Scientist: The target is a monooxygenase from Actinomycetes: MTVTVLMDIPLRADTADVDAAFLHDLPATAGFPGNELTEVLSDESRPGTLTLLTRWASGAAYDEYVAWRRTPEGATRLPDIAAGPPSVRRFSSRLSFDET

The starting minibinder is: HLTDEETRRELRRTLEENIPTAEALNRAKQALGGSGPPRIRKRLPRLYRQIQREVAKFYDPGTPLAEKALIVAYIGALVQVFKNKLKELIASR

Predicted starting complex, target first:
Amino acid sequence: MTVTVLMDIPLRADTADVDAAFLHDLPATAGFPGNELTEVLSDESRPGTLTLLTRWASGAAYDEYVAWRRTPEGATRLPDIAAGPPSVRRFSSRLSFDET
Amino acid sequence: HLTDEETRRELRRTLEENIPTAEALNRAKQALGGSGPPRIRKRLPRLYRQIQREVAKFYDPGTPLAEKALIVAYIGALVQVFKNKLKELIASR
Repeated sequence: MTVTVLMDIPLRADTADVDAAFLHDLPATAGFPGNELTEVLSDESRPGTLTLLTRWASGAAYDEYVAWRRTPEGATRLPDIAAGPPSVRRFSSRLSFDET
Repeated sequence: HLTDEETRRELRRTLEENIPTAEALNRAKQALGGSGPPRIRKRLPRLYRQIQREVAKFYDPGTPLAEKALIVAYIGALVQVFKNKLKELIASR
């Protein structure tokens, strides 16, 4: 069963520094086994917040990714850009109309 | 330390190294056919189209140099992701 994860990131750096941090970190996310989608979104209702949207083939795939990010090899530049702790919401797919 | 002209030249060189790589990866994906998880397999054509769109933005005369630097970094990242997802499909066989 696929899972979708939204991570809301309150920003403290300008957009150029933010994009560099994401381009450093997110190829590993997007390329991680089981990742099906990785997208950085501007939250139009909350200027100064970005949302990282990821979708995973299974909860186990996402759990492996999280575990890897907790090792020294998986460390991110997120502390360089975040103004405070990110918030994470995890969703299971209920209905989908855009298969394929 | 680099001048604007030297920066443009280096960015173009990096871009031109990635274009043949992206084309080779796309041909390898086509040779693979319909194997592997559908959501990963179908993502590869979208990644390739995104690389093509970013290449077009790089050659747009109106694109500022600072934006071209970001575009080249983004294309490199997209090519790396393409490689990793193609490997994942091959391993899933």

Colleague: All structures and binding outcomes here are computational predictions, and none has been measured.

Scientist: In the first round, binder A77 in helix 3 rests against target P27. Is A77M bad news for binding?

Colleague: Yes, very bad news in the prediction, so the starting design remains the current lead. No reliable bound arrangement emerges. Methionine is probably too bulky this close to the target helix.

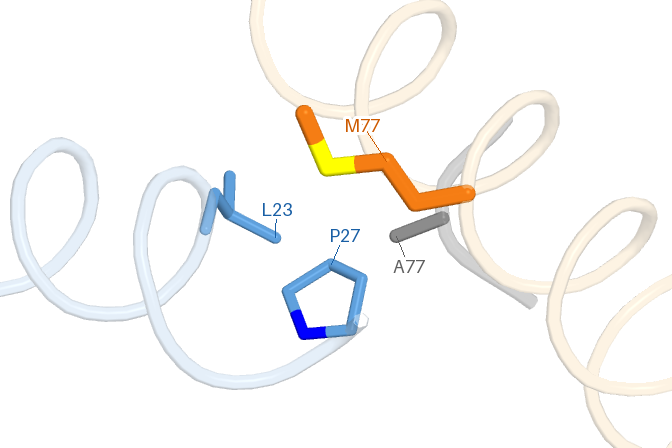
A77M near target L23 and P27, with the old side chain gray, the new one orange and target residues blue. Each close-up shows one of several predicted models, with close polar atoms joined by dashes; the text goes by what most predictions agree on, which may be fewer bonds.

Scientist: Binder N84, also in helix 3, touches target G31. Does N84M weaken or strengthen the association?

Colleague: It strengthens the predicted association and gives us a new lead. M84 still covers target G31. Glycine leaves its backbone exposed, and a flexible, nonpolar side chain may fit that surface better than an amide.

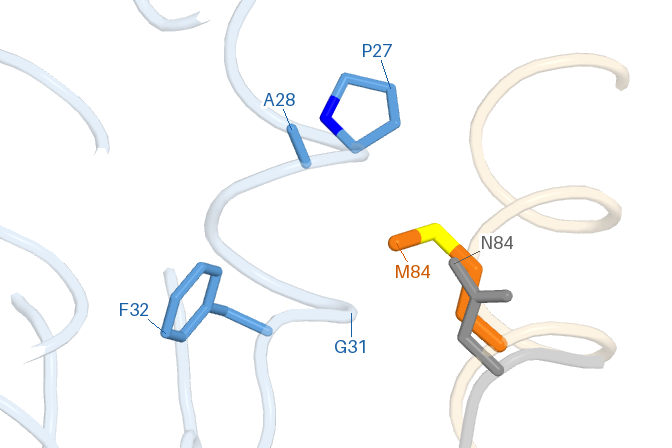
N84M beside target P27, A28, G31 and F32.

Scientist: Binder R39 in helix 2 forms a salt bridge with target E36 and touches T100. Binder E88 in helix 3 touches target P33 and hydrogen-bonds to the G34 backbone. Do R39Q and E88M together sacrifice binding strength?

Colleague: Yes, predicted strength falls, so both are dropped. They still touch target E36 and P33, respectively, but the salt bridge and hydrogen bond disappear, as does binder K42's bridge to target E99. Those polar losses probably matter, though neither swap can be blamed alone.

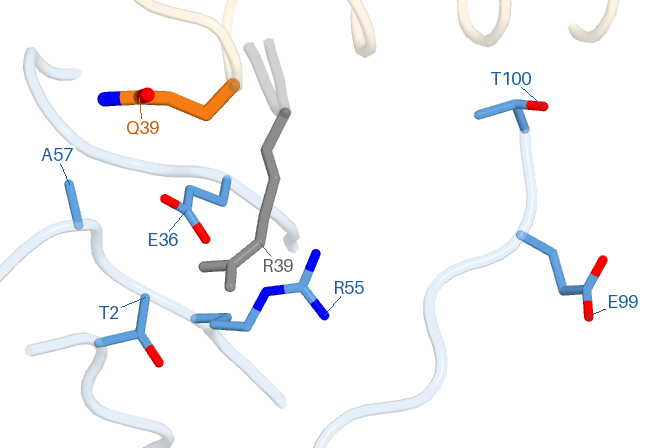
R39Q with target E36, R55, E99 and T100.

Scientist: Binder K85 in helix 3 touches target G31 and hydrogen-bonds to the backbone at A30, F32 and N35. How does K85D look for binding?

Colleague: Poor: modelled binding deteriorates, and the lead stands. D85 makes no lasting contact, the binder shifts, and its R39 loses the bridge to target E36. Lysine can donate hydrogen bonds to backbone carbonyls and aspartate cannot, which likely explains the loss.

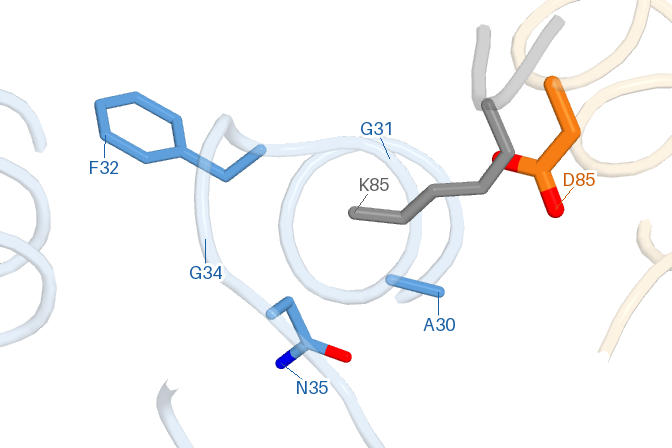
K85D beside target A30, G31, F32 and N35.

Scientist: Back to binder R39, paired with target E36. Is R39E tolerated without loss of affinity?

Colleague: No, predicted affinity drops, so arginine stays. E39 still touches target E36, but like charges now meet, and binder K85 and E88 lose hydrogen bonds to target A30 and G34. This spot appears to prefer a positive charge, despite target R55 nearby.

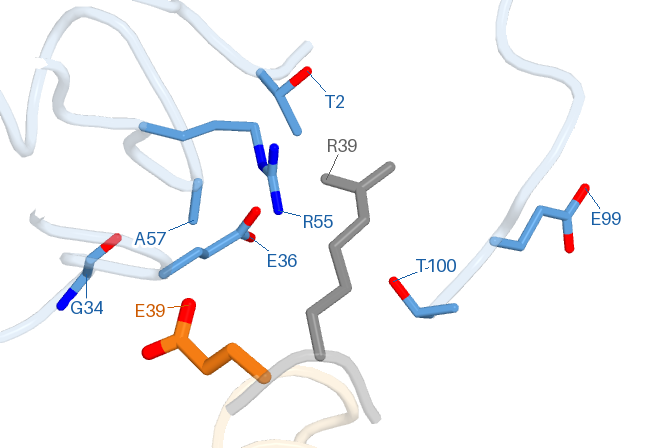
R39E with target G34, E36, R55 and E99.

Scientist: Binder R13 and P20 in helix 1 and K83 in helix 3 have no lasting target contacts. Briefly: R13E, P20A and K83D, and binding?

Colleague: They improve predicted binding, and all join the current lead. The new residues don't engage the target either, and binder K85 loses its bond to target A30, so the contacts don't explain the gain.

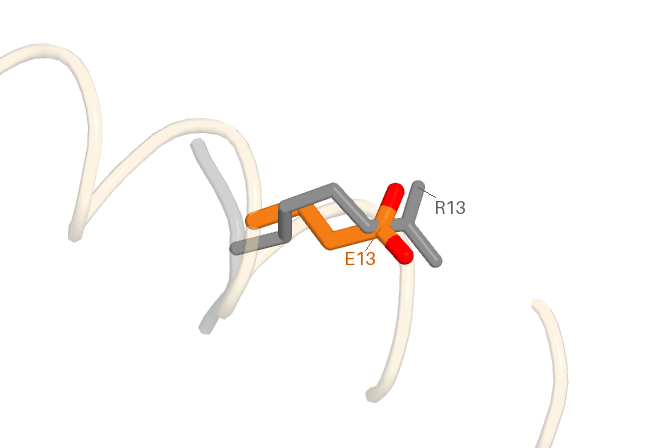
R13E, with no target residue close enough to draw.

Scientist: Binder P45 in helix 2 also lacks a regular partner on the target. Is P45I bad news for binding?

Colleague: No, the prediction is good news, and the swap is kept. I45 stays off the target, but binder R43 gains a hydrogen bond to the target E36 backbone. Removing proline may make the helix more regular and position its neighbours better.

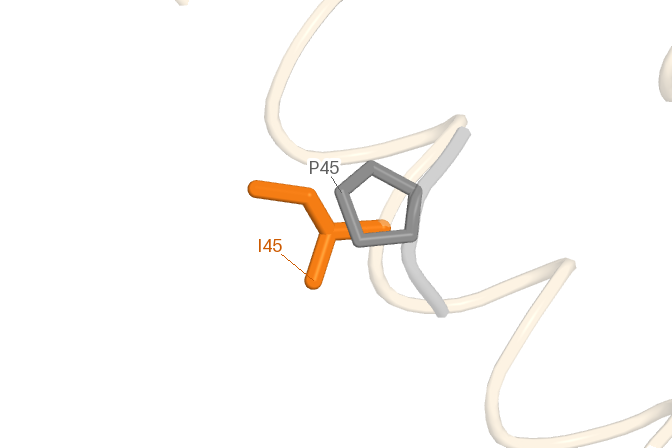
P45I, with no target residue within drawing range.

Scientist: Binder K85 now touches target G31 and bonds to the F32 and N35 backbone. Does K85A weaken or strengthen the association?

Colleague: It greatly weakens the computed association, so lysine stays. A85 has no persistent contact, presumably because it is too short and has no side-chain donor for that loop.

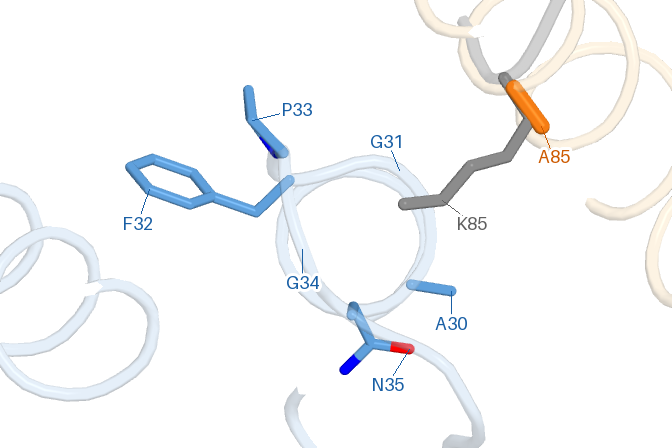
K85A beside target residues A30 through N35.

Scientist: Binder R43 in helix 2 hydrogen-bonds to target A30, N35 and E36, while binder A66 in helix 3 has no lasting contact. Do R43V and A66D sacrifice binding strength?

Colleague: No, predicted strength improves, and both enter the current lead. V43 only rests against target E36, but binder K42 and R46 gain hydrogen bonds to the backbone of target E99 and E36, respectively. The smaller valine may let those neighbours settle in, though this round doesn't separate it from A66D.

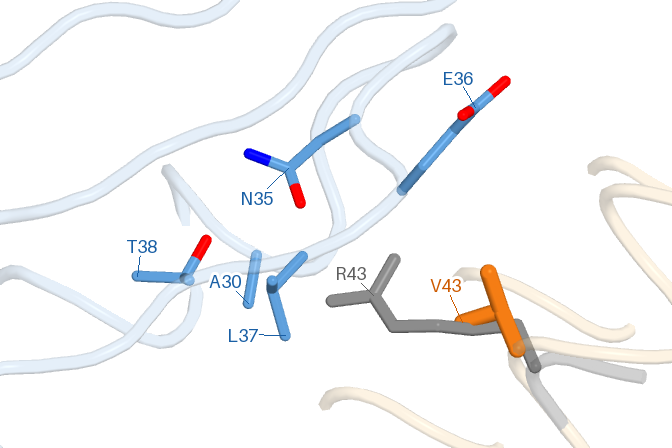
R43V with target A30, N35, E36, L37 and T38.

Scientist: Binder R46 bonds to target E36, binder Q80 in helix 3 touches target P27, and binder K85 holds the loop backbone. How do R46S, Q80W and K85F look together?

Colleague: Very poor: predicted binding deteriorates sharply, and none is kept. The binder finds no convincing placement. Losing lysine's hydrogen bonds is a plausible cause, but the other swaps may contribute.

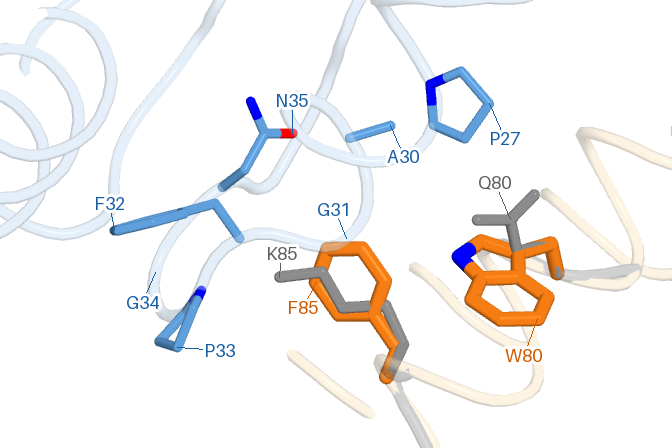
K85F and Q80W laid onto the earlier design's pose, near target P27, G31, F32 and N35.

Scientist: Binder V43 touches target E36, and binder E88 engages target P33 and G34. Are V43R and E88D tolerated without loss of affinity?

Colleague: No, computed affinity is lower, and the lead holds. R43 regains its hydrogen bonds, but binder K42 and R46 lose theirs. D88 only grazes target G31 and P33, apparently too short to reach G34. Either swap could be responsible.

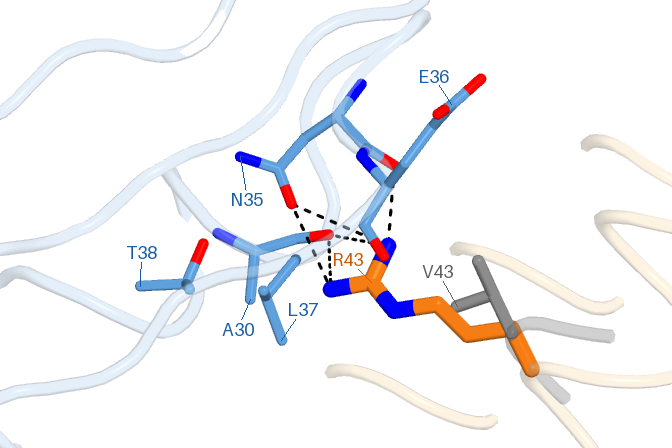
V43R with target A30, N35, E36, L37 and T38.

Scientist: Binder A77 brushes target L23 and P27, binder Q80 touches that same proline, and binder K85 bonds to the loop. Briefly: A77W, Q80E and K85L, and binding?

Colleague: They severely impair predicted binding and are discarded. No dependable complex emerges. Bulk at 77 and removal of K85 each hurt in earlier rounds, so both are suspects. Q80E's share is unknown.

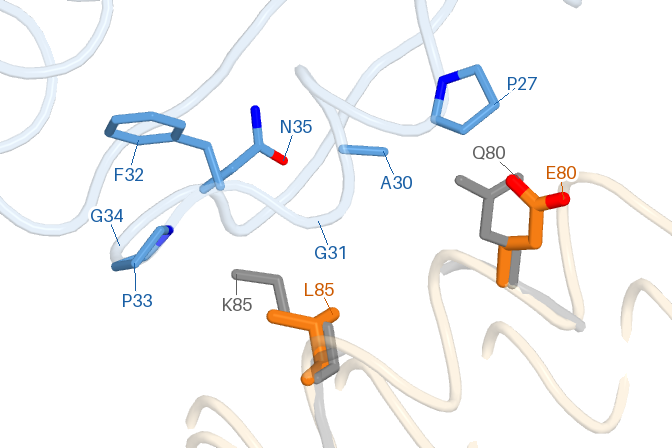
K85L and Q80E laid onto the earlier design's pose, near target P27, G31, F32 and N35.

Scientist: Given binder K85's bonds to target F32 and N35, is K85M alone bad news?

Colleague: Yes, predicted binding is far worse, so K85 remains. The binder cannot be placed with confidence. Methionine has roughly lysine's reach without its charged amino group, which suggests that length alone is not enough.

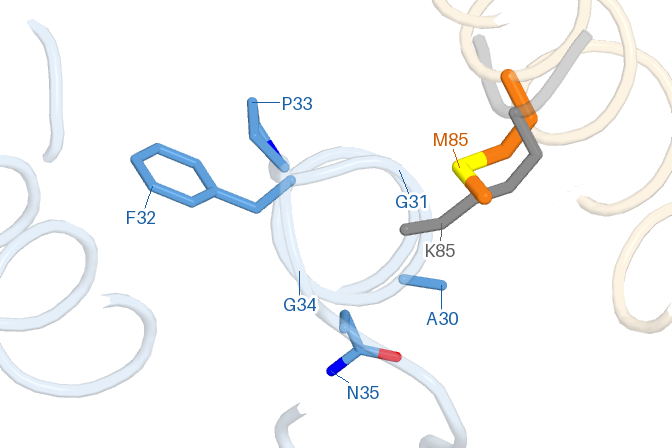
K85M beside target residues A30 through N35.

Scientist: Binder K42 in helix 2 forms a salt bridge with target D98 and bonds to the E99 backbone. Binder V43 touches target E36, and binder E88 engages target P33 and G34. Do K42Y, V43K and E88L weaken or strengthen the association?

Colleague: They weaken the modelled association, leaving the lead unchanged. Y42 loses hold of the target, K43 merely skims target E36 and L37, and L88 touches target P33 without bonding to G34. Binder R46 also loses its backbone bond. These polar losses probably add up, though no swap is isolated.

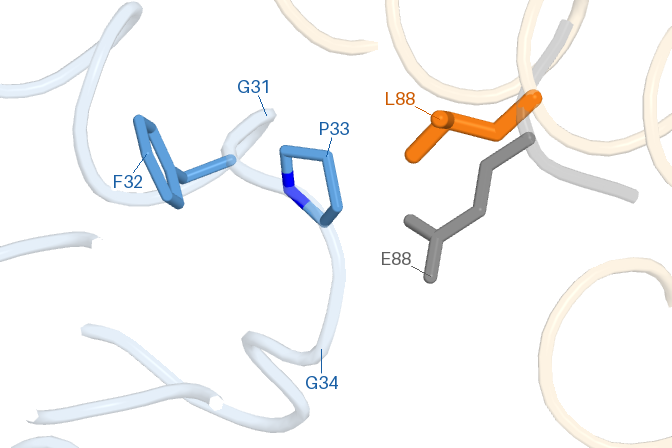
E88L beside target G31, F32, P33 and G34.

Scientist: In helix 3, binder Q80 lies against target P27, and binder V81 against target P27 and A30. Do Q80L and V81Q sacrifice binding strength?

Colleague: Yes, a great deal of predicted strength, so neither is kept. L80 still meets target P27, but Q81 retains only A30. A polar amide may suit this nonpolar patch badly, although Q80L could contribute too.

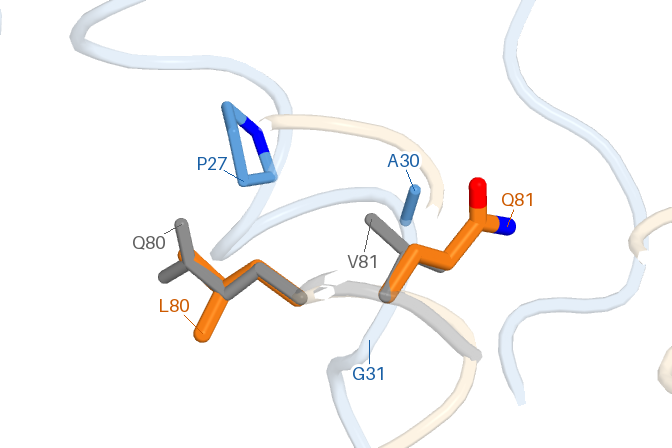
V81Q and Q80L near target P27, A30 and G31.

Scientist: Binder M84 and K85 both touch target G31, with the lysine also bonding to the loop. How do M84I and K85I look for binding?

Colleague: Very poor in the prediction, and the lead stands. There is no trustworthy bound arrangement. Isoleucine cannot replace lysine's hydrogen bonds, which may be reason enough, so its effect at 84 stays unclear.

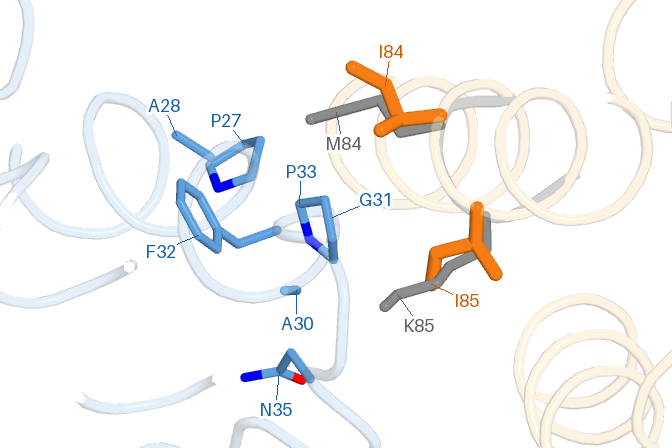
K85I and M84I laid onto the earlier design's pose, near target P27, G31, F32 and N35.

Scientist: Which design comes out best overall?

Colleague: The one carrying R13E, P20A, R43V, P45I, A66D, K83D and N84M. It is predicted to bind far better than the start, with a confidently modelled interface: HLTDEETRRELRETLEENIATAEALNRAKQALGGSGPPRIRKVLIRLYRQIQREVAKFYDPGTPLDEKALIVAYIGALVQVFDMKLKELIASR

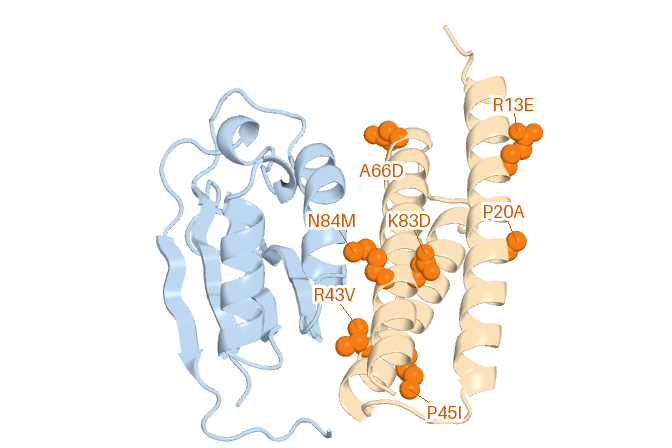
The final complex, with the target pale blue, the binder pale orange and side chains that differ from the start as orange spheres.

Scientist: So what does this target want from a binder?

Colleague: The predictions most clearly favor lysine at binder position 85, donating hydrogen bonds to the target backbone at F32 and N35. Beside it, they favor methionine at 84 over target G31, and apparently glutamate at 88, long enough to reach target G34. Further along helix 3, binder Q80 and V81 cover target P27, while binder Y74 and L70 meet target L23 and D19, though those last two positions are never varied.

On helix 2, they favor positive side chains facing the acidic patch: binder R39 and R46 at target E36, and binder K42 at target D98 and E99. A compact valine at 43 fits that arrangement, and isoleucine does better than proline at 45.

They argue against replacing K85, putting bulk at 77 or placing a negative charge at 39. Less certainly, because those swaps come in groups, they also disfavor a polar residue at 81 and a shorter or nonpolar one at 88.